The binder covers a patch of an HNH endonuclease domain-containing protein where helices meet loops, and where basic and polar side chains lie beside exposed hydrophobic ones. All structures here are computed, and every shift in binding is a prediction, not a measurement.

The target sequence is: MALKKLCPKCGCLISMTEKLCQKCMPKYEQEKKESNKLYDRRYRNKRSTEFYHSKSWLIVREQIRQRDNGLCKLCLRNKKIRSMDMVHHIEELREKYNKRLGKDNLICLCNKCHNAVHAEYSNGNKASMQEELRRLIDRRGY

The starting design, a minibinder of 66 residues, is: SQEEENLEKVLRVVELIKRLKRRRAAGIDDGESRRIRREIEELIDELAKDPELAGIVEYMRAKAAQ

The predicted pose of the binder on its target:
Amino acid sequence: MALKKLCPKCGCLISMTEKLCQKCMPKYEQEKKESNKLYDRRYRNKRSTEFYHSKSWLIVREQIRQRDNGLCKLCLRNKKIRSMDMVHHIEELREKYNKRLGKDNLICLCNKCHNAVHAEYSNGNKASMQEELRRLIDRRGY
Amino acid sequence: SQEEENLEKVLRVVELIKRLKRRRAAGIDDGESRRIRREIEELIDELAKDPELAGIVEYMRAKAAQ
């Protein structure tokens, strides 16, 4: 026979082995999930900021700039000469941190092409756009 | 067209710089290395006539000097 206690959140009778009643436990679990998501997002933001200031990033960024001859690879595919403005992570830094320094995950783009790539990522074409970018860093592309 | 000609020149400069870097890594600095450097300079000077290419021209000059 189990003795009863009061739920600490609402005061209803519950089993001595329960933490919260059947009404309060799901709410607590949902609030815990939401708090954990916010913490993980803040952690990923801080980590990204630290990465972009790291010596490892600065070294790899220059290596990619040299690999791609300082040119936007998408413009070059379309037979246009355009200076790169930045080095893009094909698999995004916040999603695939372990690929942050992988040279096969990094490509030079101008700002215009970078914006177009993000538009494709947002419009349901992310996987196909990523595959196209990977082909461009293959020697068979320019 | 002028744009197609400029693209061909840029691609040629890229290839010549690769060739020059391989020769430098092997310790080779002979008449052929000097000819490669001259062709790079000539192509870059032609590209420099287009002010929209100034950034690429500056980059290629620095890379060829390495």

In the binder's first helix, E3 forms a salt bridge with target K80, L7 lies against target K79 and I81, and V10, L11 and V14 meet target I81, Y142 and N69, respectively. Binder L53, in a loop, also rests on target I81. From the third helix, I56 contacts target L71, while Y59 covers target R65, N69 and G70 and hydrogen-bonds to the R65 backbone. Each round mutates the best binder so far, called the template, and is judged against it.

Round 1 combines E3Q, N6I and Y59Q, and the predicted call is far worse. In the template, E3 pairs with target K80, N6 grazes target I81, and Y59 spreads its ring over target R65, N69 and G70. The variant cannot be placed reliably, so its contacts are unknown. Losing a charge pair and an aromatic surface together may be costly, but no single mutation can be blamed.

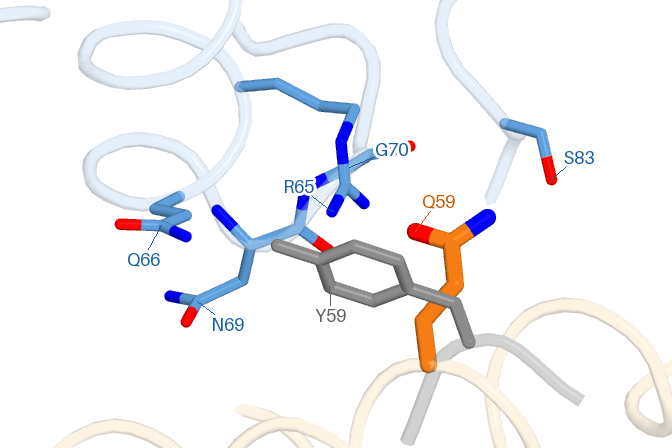
Y59Q is shown with the old side chain in gray, the new one in orange, and target R65, Q66, N69, G70 and S83 in blue. These views use one predicted model apiece and draw its polar contacts as dashes; the discussion ignores those that don't recur across predictions.

Round 2 tests V10Y, V14Y and K63N, and the computed verdict is neutral. On the first helix, Y10 keeps the valine's contact with target I81, reaches L71 and hydrogen-bonds to N69, while Y14 stays against N69. On the third, position 63 trades a glancing contact with target Q66 for one with N69. There seems to be room for the rings, but the set brings no net benefit and is not kept.

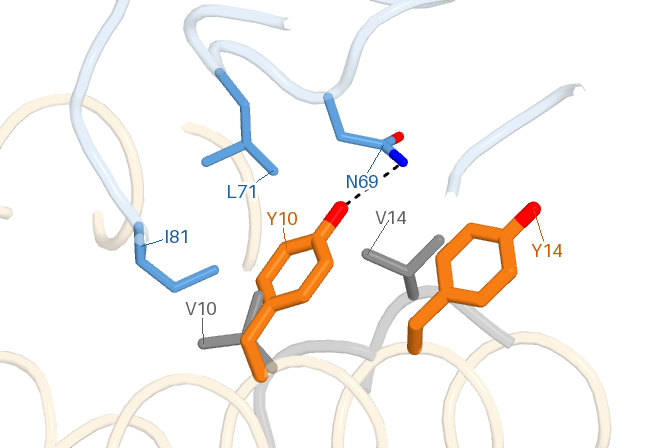
V10Y and V14Y are shown with target N69, L71 and I81.

In round 3, E3K leaves the binder's predicted hold on the target about as it was. The salt bridge to target K80 disappears, and the lysine finds no lasting partner. Since even a charge reversal is tolerated, this pair near the start of the first helix probably contributes little, as is common for salt bridges exposed to water.

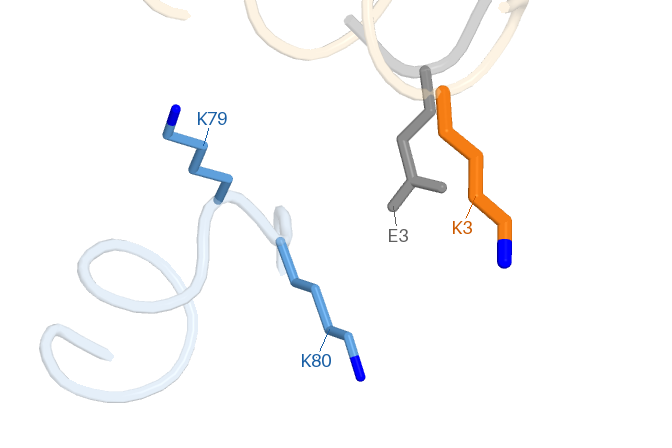
E3K is shown with target K79 and K80.

After L11Q and I56V in round 4, modelled binding moves neither up nor down. Where L11 rested on target Y142, Q11 only brushes it. V56 retains the isoleucine's contact with target L71 and adds I81 and S83, with a backbone hydrogen bond to S83. Valine preserves a branched, hydrophobic shape, which may explain the tolerance, although the two mutations could also offset each other.

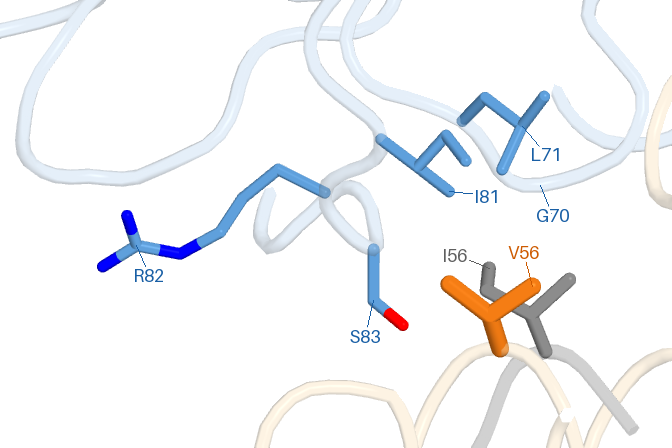
I56V is shown with target G70, L71, I81, R82 and S83.

The round 5 binder, with E3R, D50E and Y59A, is a weaker predicted hit than the template. It gives up the acid that paired with target K80 and the ring that covered target R65, N69 and G70, whereas loop residue D50 had no stable contact to lose. No dependable pose emerges, so the loss cannot be divided among the three.

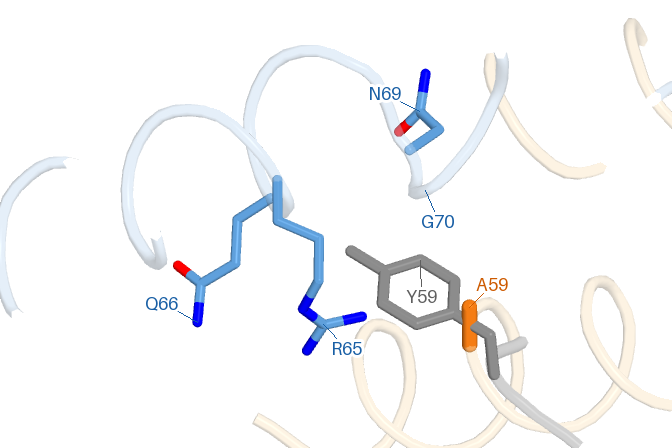
Y59A is shown with target R65, Q66, N69 and G70.

I56E, applied alone in round 6, is expected to yield a looser binder. The isoleucine sat against target L71, and with glutamate in its place the binder's position becomes uncertain. A likely reason is that a carboxylate must shed water to approach a leucine and receives no compensating interaction from it.

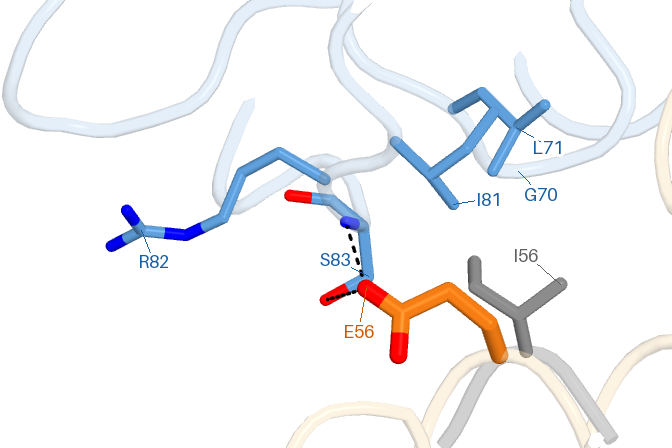
I56E is shown with target G70, L71, I81, R82 and S83.

Round 7 takes E3Q by itself, and the predicted call is no real difference. Glutamine drops the salt bridge to target K80 and makes no persistent contact in its place. This agrees with E3K and suggests that the loss in round 1 involves N6I, Y59Q or the combination, rather than E3Q alone.

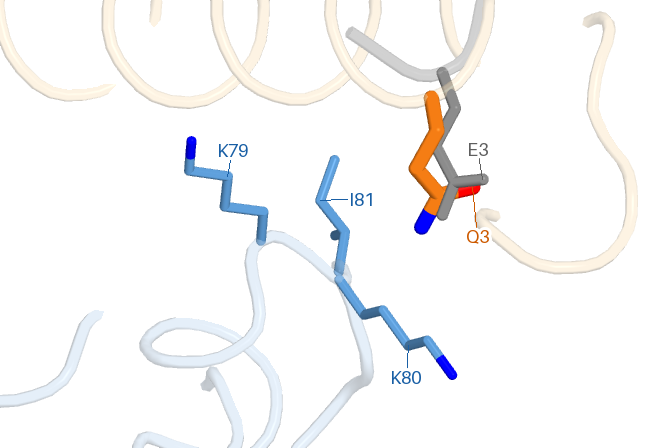
E3Q is shown with target K79, K80 and I81.

Round 8 assesses L11Y and Q66E in the binder, and the computed verdict is neutral. Y11 leaves the leucine's place against target Y142 and only skims N69, L76 and G141, while binder L7 shifts from target K79 to L76. The binder's terminal residue 66 has no regular partner in either form. Contacts appear to be exchanged without profit, and the starting design remains the template.

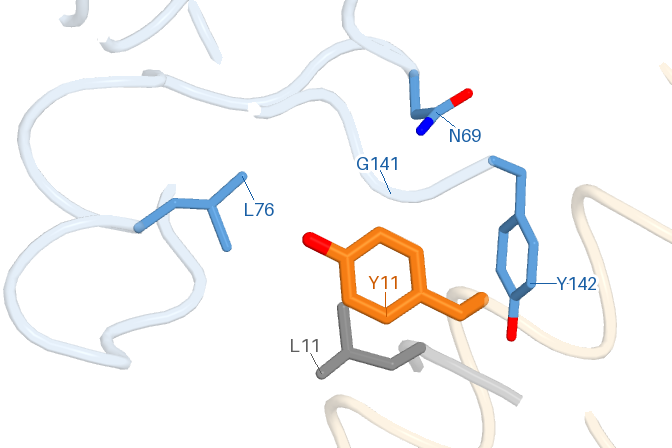
L11Y is shown with target N69, L76, G141 and Y142.

In round 9, K18P and Y59A leave the predicted hold on the target far tighter. A59 keeps only target N69 among the tyrosine's partners, but its neighbours on the third helix now engage: E58 forms a salt bridge with target R65, M60 meets target N69, and A62 meets target Q66. Binder V14 and L53 lose their packing against target N69 and I81, respectively. Position 18, in the first helix, has no sustained contact as lysine or proline.

Removing the ring may let the third helix settle closer, and proline may reshape the first. Yet Y59A was also part of the weaker round 5 variant, so any benefit from it seems to depend on context. Both mutations enter the template.

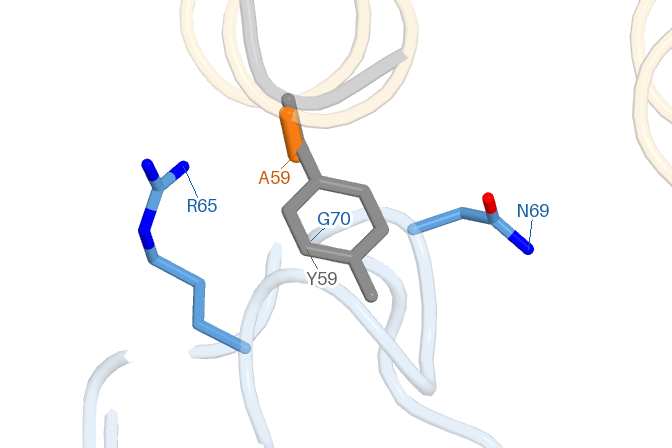
Y59A is shown with target R65, N69 and G70, with the old binder laid onto the new pose.

After L7Y and E58A in round 10, modelled binding moves downward. Y7 keeps the leucine's contacts with target K79 and I81 and adds L76, and binder V14 regains target N69. However, A58 cannot pair with target R65, and binder A59, M60 and A62 lose their packing against target N69 and Q66. The salt bridge may help seat the third helix, although its removal is not tested alone.

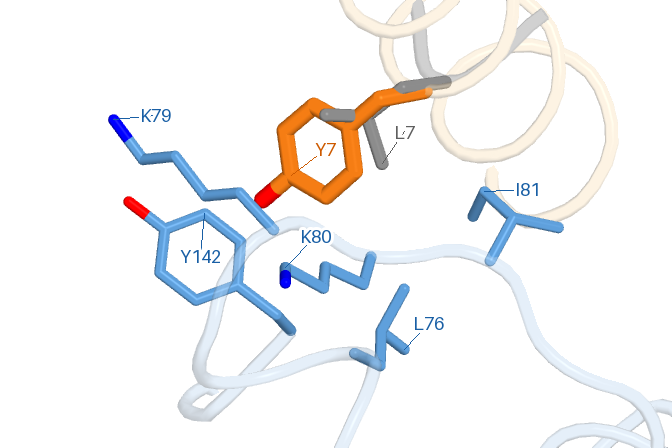
L7Y is shown with target L76, K79, K80, I81 and Y142.

The round 11 binder, with L11Y and I56Q, is a far weaker predicted hit than the template. Beforehand, L11 only grazes target L76, while I56 rests on target L71 and S83; afterwards, there is no trustworthy pose. Because L11Y was tolerated on the earlier template, suspicion falls on the polar amide introduced opposite the target's leucine.

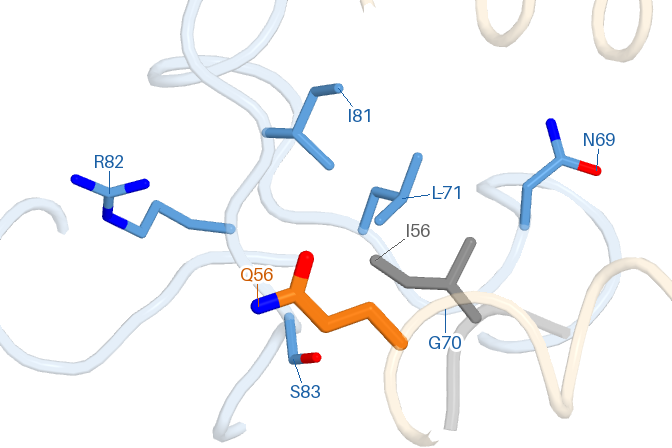
I56Q is shown with target N69, G70, L71, I81, R82 and S83.

L53M, I56Y and K63W, applied in round 12, are expected to yield a far looser binder. In the template, L53 brushes target I81, I56 meets target L71 and S83, and K63 lies along target Q66 while hydrogen-bonding to N69 and the R67 backbone. The variant has no well-defined placement. Two large rings on the third helix could crowd the interface, and tryptophan is unlikely to reproduce the lysine's hydrogen bonds.

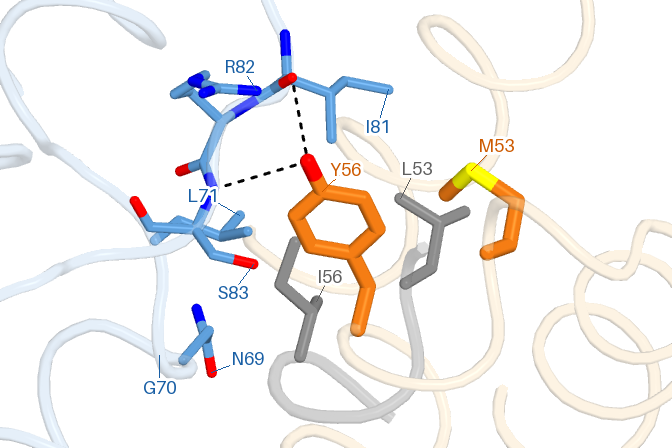
I56Y and L53M are shown with target N69, G70, L71, I81, R82 and S83.

Round 13 combines V13A, E32R and E52Q, and the predicted call is better. Positions 13 and 32, in the first and second helices, have no consistent target contact before or after, and loop position 52 skims target S83 in both forms. The contacts do not explain the gain. Alanine's preference for helices or the altered overall charge might contribute. All three mutations are carried forward.

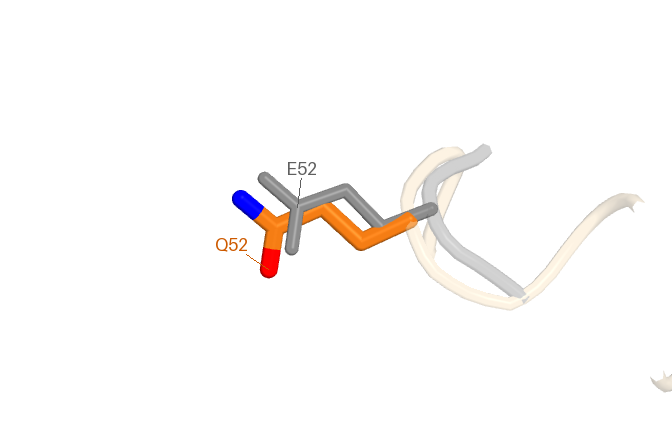
E52Q is shown, with no target residue close enough to be drawn.

Round 14 tests A62T and K63L, and the computed verdict is a large loss. T62 gives up the alanine's contact with target Q66. L63 lies against target Q66 and N69, but cannot donate the lysine's hydrogen bonds to N69 and the backbone of Q66 and R67. The pose shifts: binder I56 gains target I81, while binder L7, V10 and E58 lose target I81, L71 and R65, respectively. Missing hydrogen bonds, added bulk at position 62, or both may be responsible.

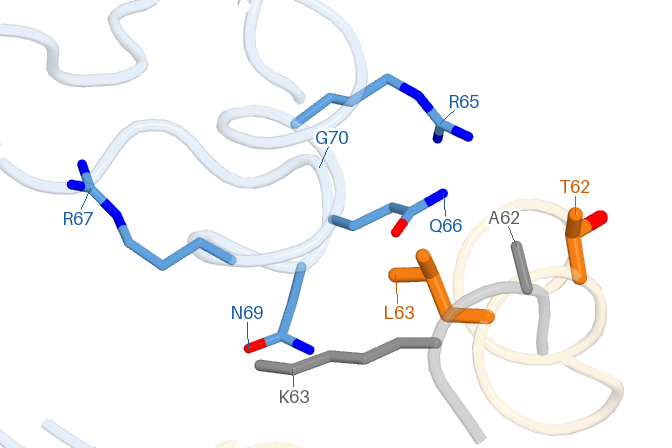
K63L and A62T are shown with target R65, Q66, R67, N69 and G70.

In round 15, I56Y and A62H leave the predicted hold far looser. The template fits I56 against target L71 and S83 and A62 against target Q66, whereas the variant finds no convincing position. As in round 12, tyrosine at position 56 arrives with another ring on the same helix, so crowding is plausible but cannot be assigned to either site.

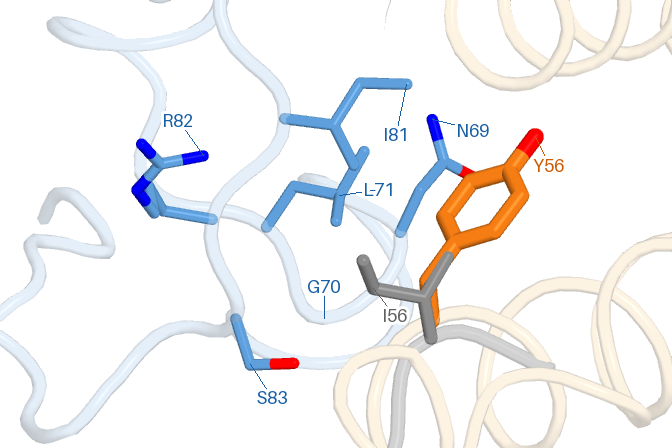
I56Y is shown with target N69, G70, L71, I81, R82 and S83.

After K63N in round 16, modelled binding moves upward. Like lysine, asparagine rests on target Q66 and hydrogen-bonds to N69 and the backbone of Q66 and R67, but it also lies against R67. Binder I56 loses its contact with target S83. The shorter, neutral amide may satisfy the same partners with less flexibility to lose and no positive charge near the target's arginines. Its neutral showing in round 2 came with other mutations and a different template. K63N is retained.

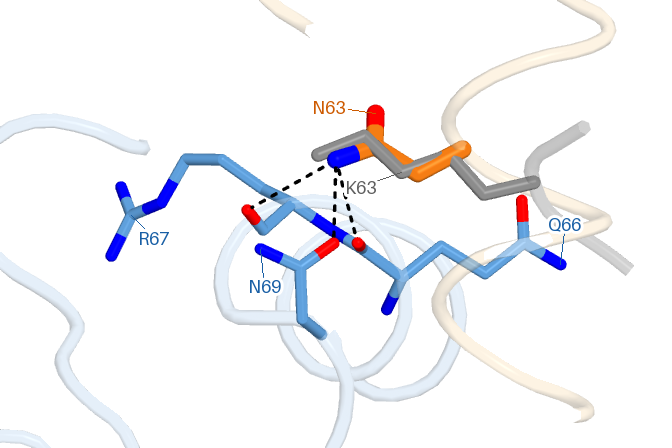
K63N is shown with target Q66, R67 and N69.

The round 17 binder, with V14L, I56L and A59R, is a far weaker predicted hit than the template. L14 adds target N69 to the valine's contact with L76, and L56 still meets target L71. R59 keeps target N69 and reaches G70, but brings a positive charge close to R65. Binder E58 loses its salt bridge to that arginine, and binder V10 and M60 lose target L71 and N69, respectively. Repulsion is a reasonable explanation, although the leucines may also contribute.

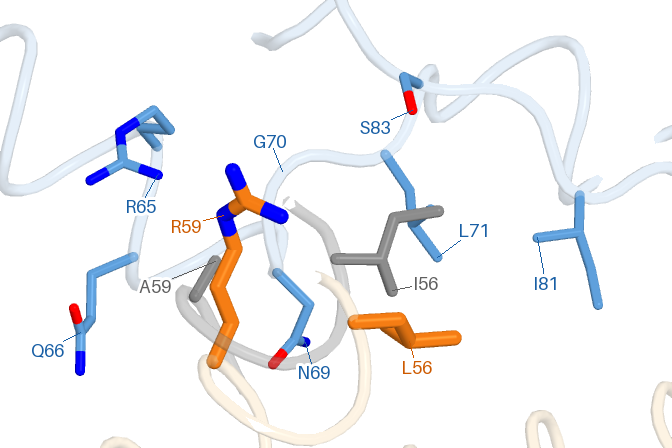
A59R and I56L are shown with target R65, Q66, N69, G70, L71, I81 and S83.

The best design overall is that of round 16, which carries V13A, K18P, E32R, E52Q, Y59A and K63N and is predicted to bind far better than the start. Its sequence is: SQEEENLEKVLRAVELIPRLKRRRAAGIDDGRSRRIRREIEELIDELAKDPQLAGIVEAMRANAAQ

Its interface is modelled with confidence. Beyond the central contacts, binder Q66 hydrogen-bonds to target Q66, and binder P18 now rests against target R139, although binder R22 places a like charge near that arginine.

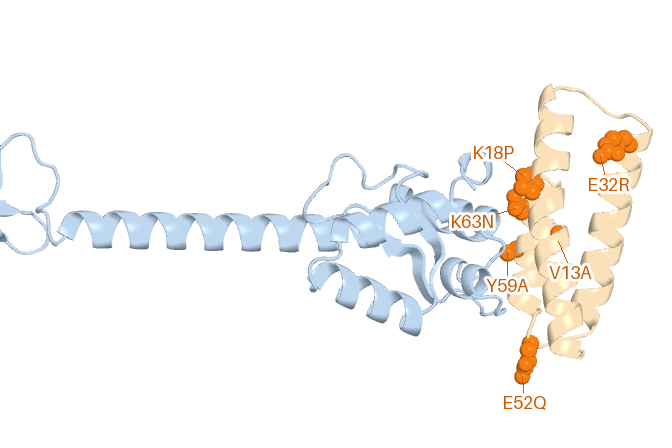
The whole complex is shown with the target in pale blue, the binder in pale orange, and side chains that differ from the start as orange spheres.

The predictions favor a binder that covers the target's hydrophobic L71, L76 and I81 with nonpolar side chains, here L7, V10, L11 and V14 on the first helix and I56 on the third. Position 56 appears best served by isoleucine or valine: glutamate alone is harmful, and every combination containing glutamine, tyrosine or leucine there fares much worse. Opposite the target's polar stretch from R65 to N69, they favor an acid at binder position 58, small residues at 59 and 62, methionine at 60, and a compact hydrogen-bonding side chain at 63. Among these, only asparagine at 63 is supported by an isolated mutation, and alanine at 59 is favored only in designs that also carry P18. The salt bridge to target K80 appears dispensable. The changes to avoid, on this computed evidence, are polar or charged groups facing target L71, positive charge beside target R65, large rings at binder positions 56, 62 and 63, and loss of the hydrogen bonds from position 63 to the target backbone.